# Substitutions in a minibinder against a lipocalin-like protein

An aspartate on a loop marks this site on a lipocalin-like domain-containing protein from Sphingobacteriaceae. Beside it lie a glycine and a patch of nonpolar side chains, with more acidic residues on neighbouring loops. The binder, a 64-residue miniprotein, met this surface with two helices. All structures and outcomes here were computed rather than measured, and real binding may differ.

Target sequence: MKRLLLAFAIAGASLVTLNSCTKEYITNNFVPSQTMIYERVFGDWKRESSNRLYVELSVKELNAYYMDQGIVTLAMSQDGEKSYDAIPATIDGISYSFNYKLGIVRVYLEDPIMDNGVTINPPDKVFFKVSLTDADWVE

Starting binder: MTEEQKERLIRLEGLLMEYKIILIERKIELAEAGGTDKVIKKRIRVTQEHIRNVEKAIIELLAQ

This is the structural model for those sequences.
């Protein structure tokens, strides 16, 4: 009886240890990369000045995990998604850039010399491709 | 002209030259696409508008 109870105690501790080791061994979480497309038209842009506009993308998938452990990649298409330009870039002499925070990507359109006397206008229709990538894809 | 105005004129003229080069590149691209591509035509019109806006800014600067 004492040997059998000791065997159960050892086996029980081993199972707990194995479960603990298994838990620690299986600590990696796979979070797939996500890609979303947003259409924006001329009227969606907000003008800050003659030479600076912005548009916001509501990206609900851009949560605390991606803010902490990922990065936002942005590309823009002017030709109905036949081709995409990686942003930030200068396209047709206009500077495109972006920043992001929880749930929001904001895209800026600016003239490259930042001259308040120069008026620029946004494109009529664009598609933004947003990709959320975490550290698990680092090569 | 003040030194600040001279520097601004140089920057505006540089921007104007850049937009004119871009316009030429888009016109070449349009011709290579057969002259009918609506997206390239739209980009040309937007670039032409920006050229006019820079020209306006230069005129206004020189009138000060």
């Amino acid at each position: 009886m004492k040997r059998l109870l000791l065997a159960f105690a050892i086996a029980g501790a081993s199972l707990v240890t194995l479960n603990s080791c298994t838990k620690e061994y299986i600590t990696n979480n796979f979070v797939p990369s996500q890609t979303m497309i947003y259409e924006r038209v001329f009227g969606d842009w907000k003008r800050e000045s003659s030479n600076r506009l912005y548009v916001e993308l509501s990206v609900k998938e851009l949560n605390a995990y991606y803010m902490d452990q990922g990065i936002v990649t942005l590309a823009m298409s002017q030709d109905g998604e036949k081709s995409y330009d990686a942003i930030p870039a200068t396209i047709d002499g206009i500077s495109y850039s972006f920043n992001y925070k929880l749930g929001i990507v904001r895209v800026y359109l600016e003239d490259p010399i930042m001259d308040n006397g120069v008026t620029i206008n946004p494109p009529d229709k664009v598609f933004f491709k947003v990709s959320l990538t975490d550290a698990d894809w680092v090569e | 002209m003040t030194e600040e105005q001279k520097e601004r004129l140089i920057r505006l003229e540089g921007l104007l030259m850049e937009y004119k080069i871009i316009l030429i590149e888009r016109k070449i691209e349009l011709a290579e696409a057969g002259g009918t591509d609506k997206v390239i035509k739209k980009r040309i019109r937007v670039t032409q508008e920006h050229i006019r806006n820079v020209e306006k800014a230069i005129i206004e600067l020189l009138a000060q």

That aspartate, target D92, formed salt bridges with binder R26 on helix 1 and R43 on helix 2. Binder L15, H50 and V54 covered the nonpolar patch. Below, residues belong to the binder unless marked as the target's.

## 1. Y19F+V46T

Y19F+V46T ranked higher than the start and was carried forward. On helix 1, Y19 had rested on target G93 and hydrogen-bonded to its backbone. Phenylalanine gave up that bond but packed against target G93 and I94, suggesting that a plain aromatic ring suits this spot. Position 46, on helix 2, only grazed target N121 before and after. Neither substitution was tested alone.

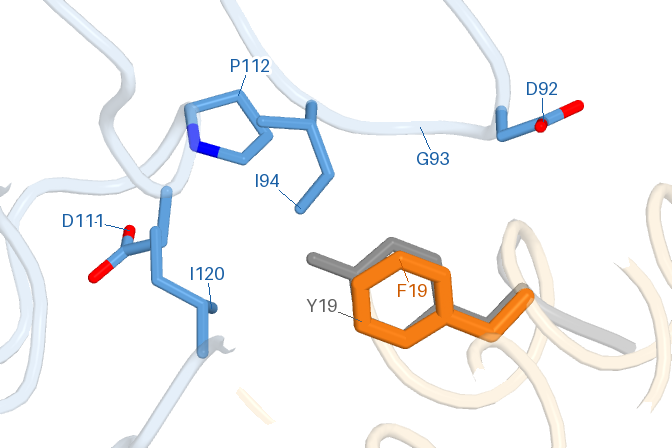
Y19F is shown with the old side chain in gray, the new one in orange, and target residues including G93 and I94 in blue. The close-ups each come from a single predicted structure, whose polar contacts are dashed; the text follows the consensus of the predictions, so the two can differ.

## 2. T46S+N53R

The predicted effect of T46S+N53R was strongly negative. On helix 2, N53 had lain against target T119 and hydrogen-bonded to its backbone, an arrangement that a long arginine may not reproduce. Serine removed a methyl group near target N121. The design could not be placed reliably on the target, so the cause remained uncertain.

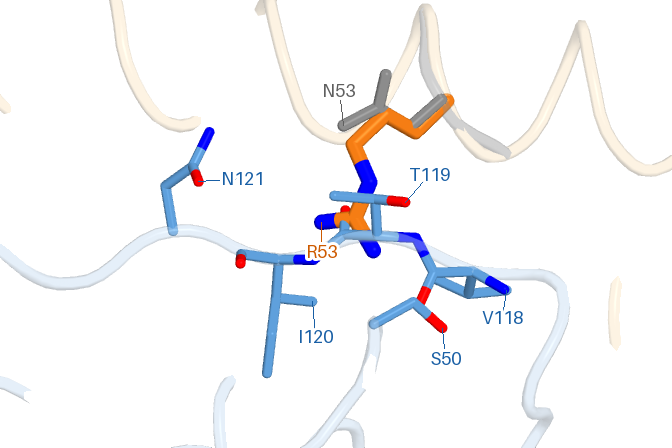
N53R is overlaid on the earlier pose near target T119 and N121.

## 3. R8I+I22R+H50L

R8I+I22R+H50L ranked far lower than the best design so far, and its position on the target was uncertain. Isoleucine could not keep the salt bridge from R8, on helix 1, to target D115. Arginine added length and charge where I22 had touched target D92. Leucine could not replace the hydrogen bond from H50 to the backbone of target N121. Any of these might have mattered.

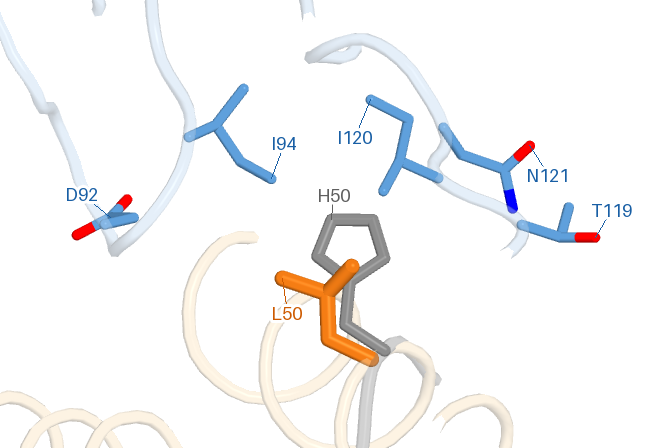
H50L is superimposed on the earlier pose beside target I94, I120 and N121.

## 4. R8K

R8K had a negative predicted effect. Lysine kept the positive charge but lost the salt bridge to target D115 and merely brushed target N116. L12 also lost contact with target D115, and R43 with target Q78. Charge alone seemed insufficient here: arginine's longer reach and broad guanidinium group probably fit this aspartate better.

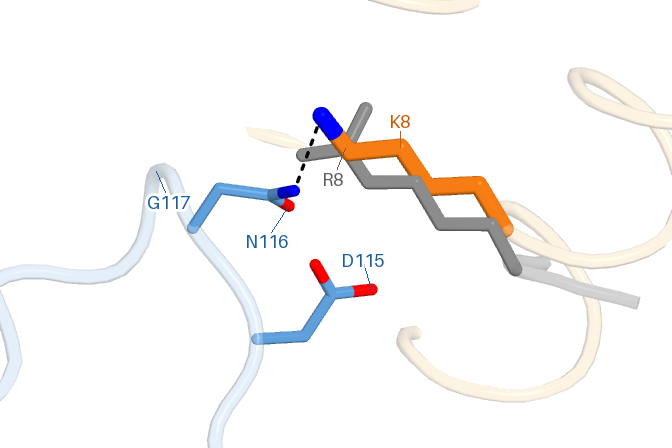
R8K appears beside target D115, N116 and G117.

## 5. L15F+F19L

With L15F+F19L, the design ranked much lower. The exchange moved the aromatic ring one turn along helix 1. F15 retained target P112 and I113 but traded target V118 for G93, while L19 lost the close packing on target G93 and I94. H50 switched its hydrogen bond from the target's N121 backbone to its D111, and A57 settled against target G117. Ring placement apparently mattered, since the overall composition was unchanged.

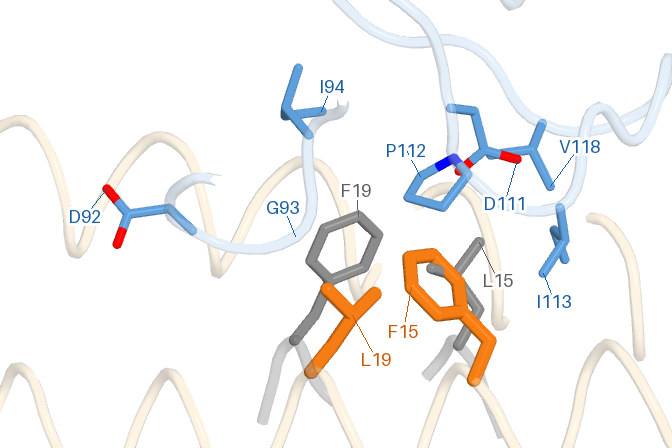
L15F+F19L is shown with target G93, I94, P112, I113 and V118.

## 6. I22V

I22V ranked higher and became the best design so far. Valine, one carbon smaller than isoleucine, still packed against target D92, and R11 gained contact with target I113 elsewhere on helix 1. The smaller side chain may have let the helix settle more comfortably, though the contacts only suggest this.

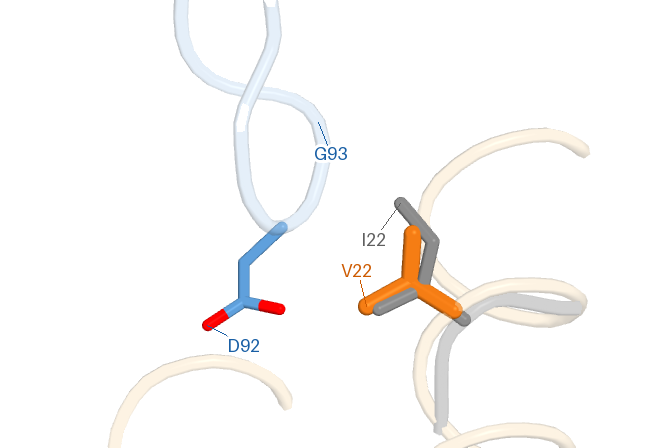
I22V is drawn next to target D92 and G93.

## 7. R11V+H50L+V54L

A large negative effect was predicted for R11V+H50L+V54L, with no dependable binding geometry. Valine shortened the side chain that had reached target I113, and L54 added bulk where valine had met target V118. L50 again removed a ring that both covered target I94 and I120 and bonded to the target backbone. Their contributions could not be separated.

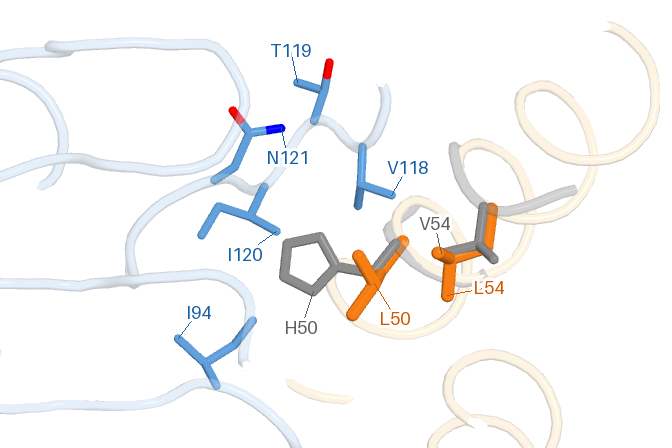
H50L+V54L is overlaid on the earlier pose near target I94, V118 and I120.

## 8. R8Y+R11F

R8Y+R11F ranked far lower, and the complex was not predicted with confidence. Aromatic rings replaced the arginines that had paired with target D115 and leaned on target I113. Losing the salt bridge plausibly contributed, as with R8K, and less positive charge may also suit this acidic surface poorly.

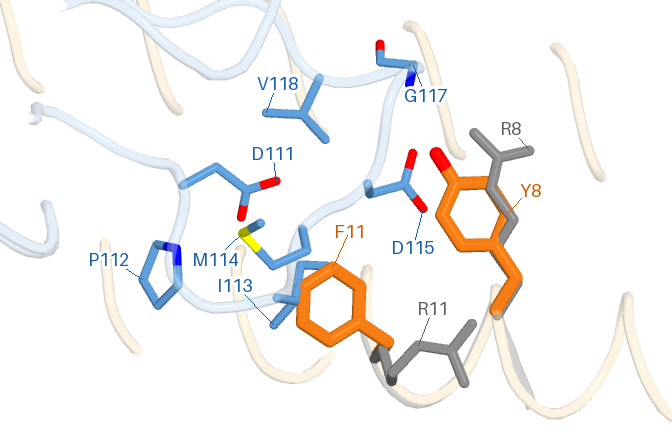
R8Y+R11F is placed on the earlier pose beside target I113 and D115.

## 9. V39D+K42S+A57V

The predicted effect of V39D+K42S+A57V was positive, and all three helix 2 substitutions were carried forward. V57 packed against target G117, which alanine had hardly reached. S42 made a hydrogen bond to target D124 in place of lysine's salt bridge and packing. D39 stayed against target D79 despite their like charges. Filling space at position 57 is one possible explanation, but no design isolated it.

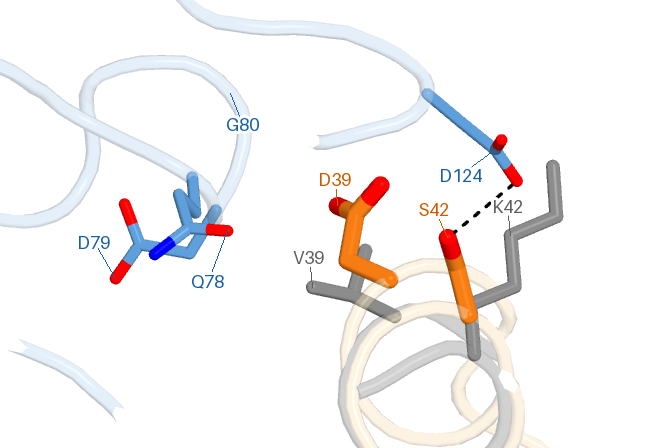
V39D+K42S is shown with target Q78, D79, G80 and D124.

## 10. F19V+E49K

F19V+E49K ranked much lower than the best design so far. The small valine scarcely reached target G93 and lost target I94. On helix 2, K49 touched target N121 without the hydrogen bond that glutamate had made. V57 gained target V118, but L15 lost it, R11 left target I113, and H50 lost its backbone hydrogen bond. The disturbance thus spread across both helices.

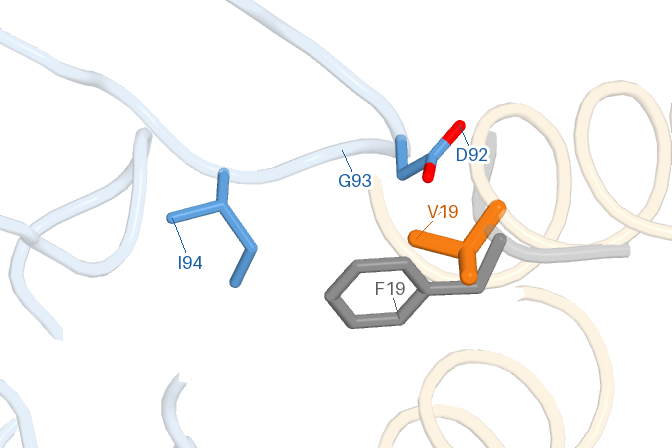
F19V appears with target D92, G93 and I94.

## 11. F19L

On its own, F19L had a negative predicted effect. Leucine kept target G93 but no longer reached target I94. As in design 5, H50 bonded to target D111 instead of the target's N121 backbone, and here target V118 touched V57 instead of L15. Because leucine is also hydrophobic, phenylalanine's advantage probably lay in its size and flat shape.

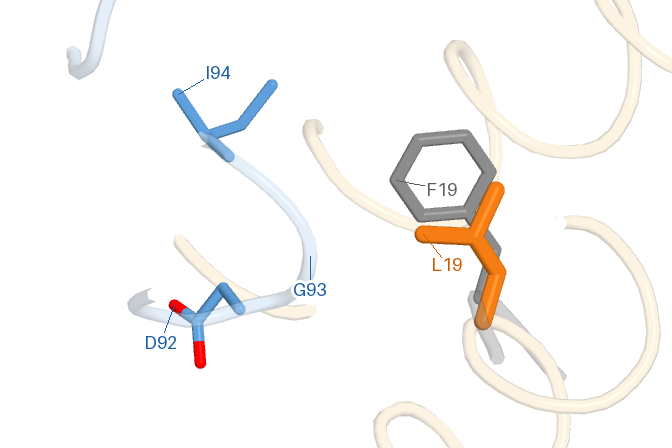
F19L is drawn beside target D92, G93 and I94.

## 12. V22R+E49Y+H50F

The design carrying V22R+E49Y+H50F ranked far lower and had no reliable placement. Arginine may have crowded the space beside target D92 despite its complementary charge. Tyrosine replaced the glutamate that bonded to target N121, while F50 kept a ring but lacked histidine's hydrogen-bonding nitrogens.

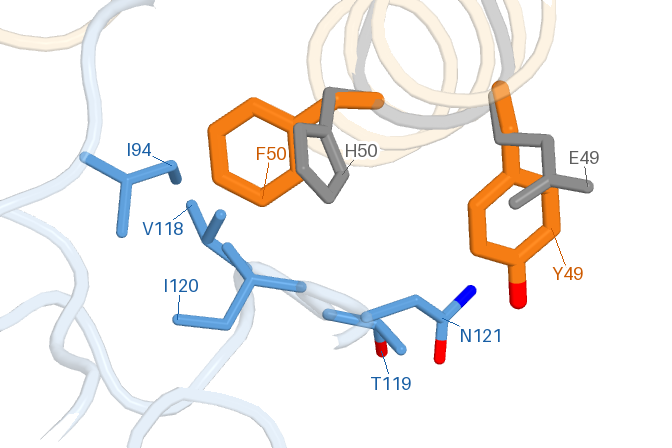
E49Y+H50F is superimposed on the earlier pose near target I94, I120 and N121.

## 13. D39S+V54Y

D39S+V54Y ranked lower. Y54 kept target V118 and reached target D111 with packing and a hydrogen bond, while S39 only skimmed target Q78 and D79. V57 gained target V118, but L15 lost it, and N53 no longer packed on target T119. The large tyrosine may have displaced its neighbours, although serine could also have contributed. A new hydrogen bond did not guarantee a gain.

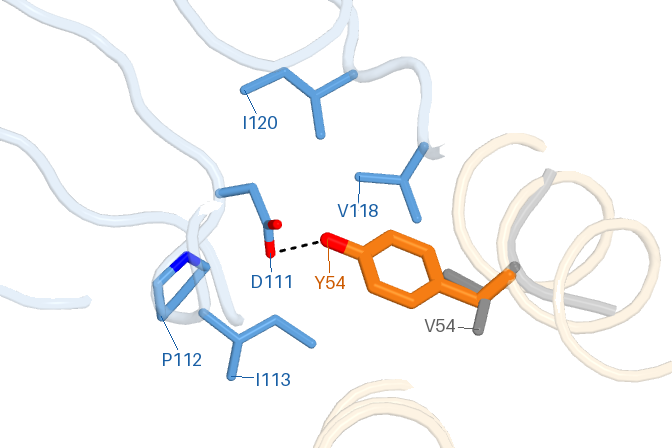
V54Y is shown among target D111, V118 and I120.

## 14. R26H+D39Y

R26H+D39Y left the ranking about the same and was not kept. H26 packed on target D92 and hydrogen-bonded to it, replacing the salt bridge. Y39 spread across target Q78, D79 and G80. Either both substitutions were nearly neutral or their effects cancelled.

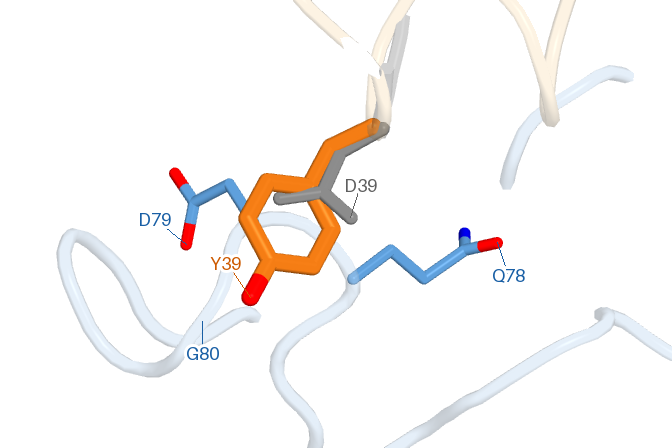
D39Y appears alongside target Q78, D79 and G80.

## 15. D39S+T46W+H50W

For D39S+T46W+H50W, the predicted effect was strongly negative, and no trustworthy arrangement emerged. Serine shortened the side chain by target D79, and tryptophans occupied successive turns of helix 2, which had faced target I120, N121 and P122. Crowding against that loop is a reasonable but unconfirmed explanation.

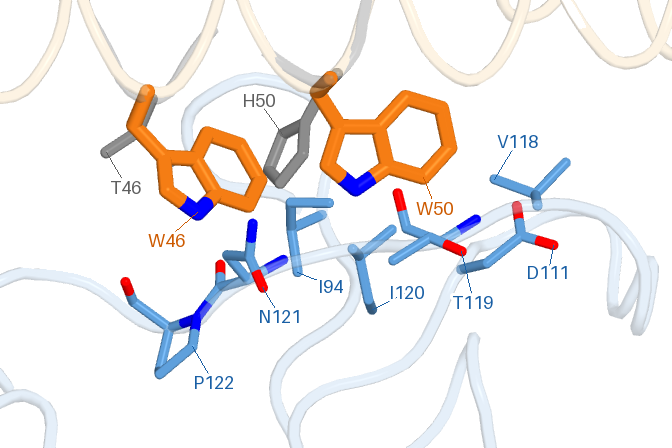
T46W+H50W is overlaid on the earlier pose beside target I120, N121 and P122.

## 16. L15M+V57Y

L15M+V57Y ranked far lower. Flexible methionine replaced the leucine nestled among target P112, I113 and V118, and tyrosine may have been too large where valine met target G117. With the binder's placement uncertain, neither could be singled out.

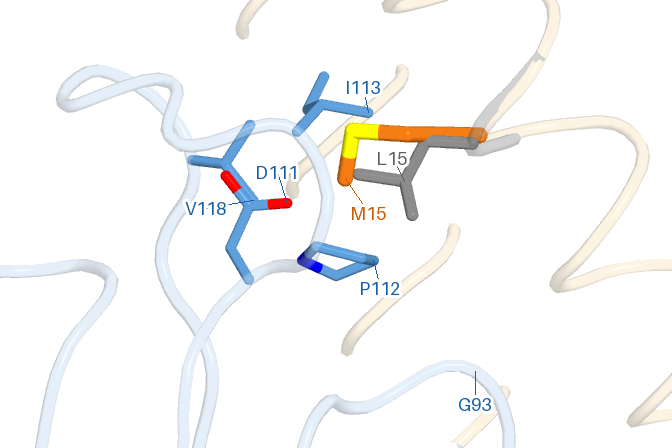
L15M is placed on the earlier pose near target P112, I113 and V118.

## 17. T46R

T46R was predicted to be roughly neutral and was not adopted. Threonine had only brushed target N121 and P122. Arginine hydrogen-bonded to target Y96 and the target's N121 backbone, and lay along target P122 and P123. The cost of ordering and desolvating a long, charged side chain may have offset these contacts.

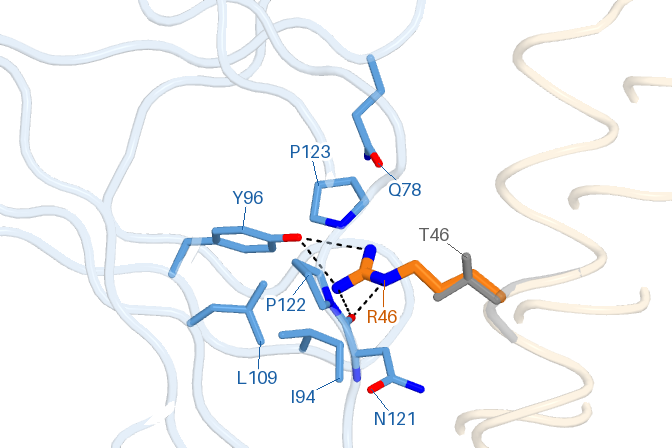
T46R is shown with target Y96, N121, P122 and P123.

## 18. R26K

R26K ranked about level with the best design so far, so arginine stayed. Lysine preserved the salt bridge to target D92. That probably explains the contrast with position 8, where the same exchange broke the bridge.

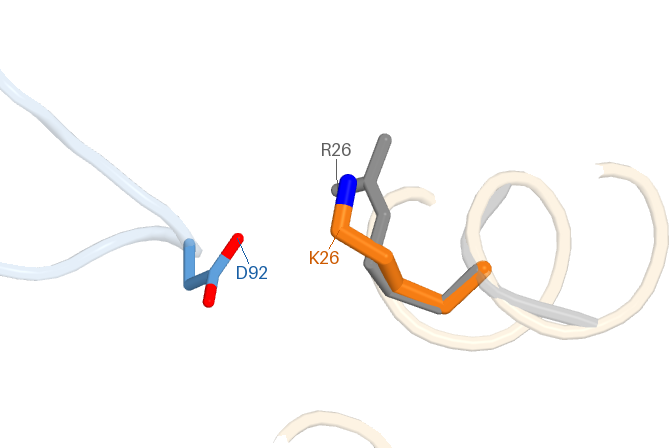
R26K is drawn with target D92.

## 19. N53Y

N53Y made little predicted difference and was not retained. Tyrosine still packed on target T119 but dropped the backbone hydrogen bond, and V57 lost its packing on target G117. Asparagine's bond therefore seemed replaceable, and its loss alone is unlikely to explain design 2.

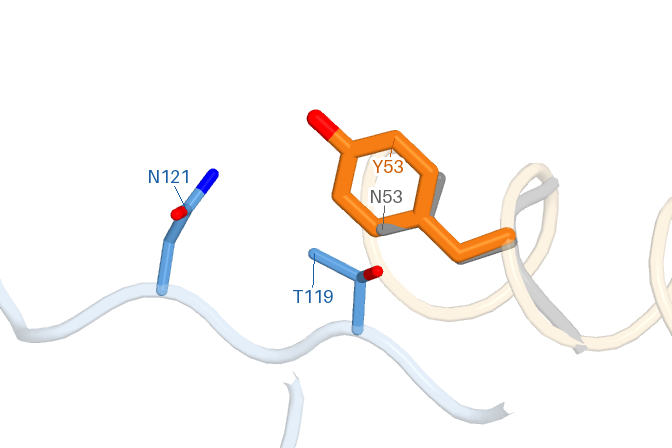
N53Y appears beside target T119 and N121.

## The resulting binder

Design 9 was the best overall. It carried Y19F+I22V+V39D+K42S+V46T+A57V and ranked far higher than the start, with a confidently predicted interface.

Final sequence: MTEEQKERLIRLEGLLMEFKIVLIERKIELAEAGGTDKDIKSRIRTTQEHIRNVEKVIIELLAQ

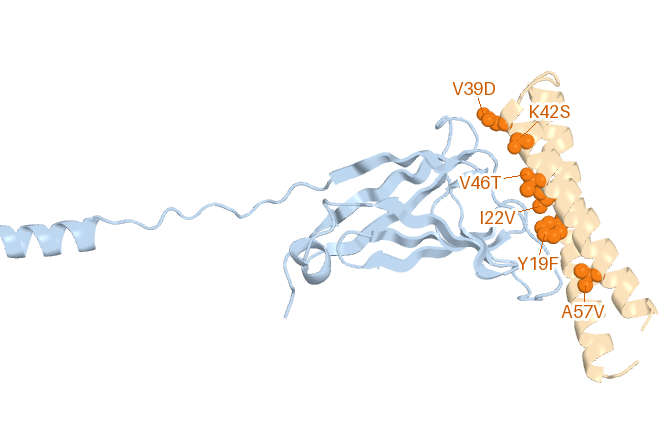
The final complex is shown with the target in pale blue, the binder in pale orange, and side chains that differ from the start as orange spheres.

## What this target wants

Over the nonpolar patch, the predictions favored phenylalanine at position 19 against target G93 and I94, with a compact valine nearby at 22. The best design also placed L15 on target P112, I113 and V118, V54 on target V118, and V57 on target G117. H50 combined packing on target I94 and I120 with a bond to the target's N121 backbone. Every design replacing it ranked far lower, though each also carried other substitutions.

Around the patch, the predictions favored arginine at position 8 for target D115. Target D92 paired with R43 and with either arginine or lysine at 26. S42 and R45 engaged target D124, E49 bonded to target N121, and D37 paired with target K82. Arginine at 46 and tyrosine at 53 were tolerated without benefit.

The predictions argued against lysine at position 8 and smaller aliphatic residues at 19. Less certainly, because the evidence came from combined substitutions, they also disfavored uncharged residues at 8, arginine at 22, replacing L15 or H50, and bulky side chains at 54 or 57.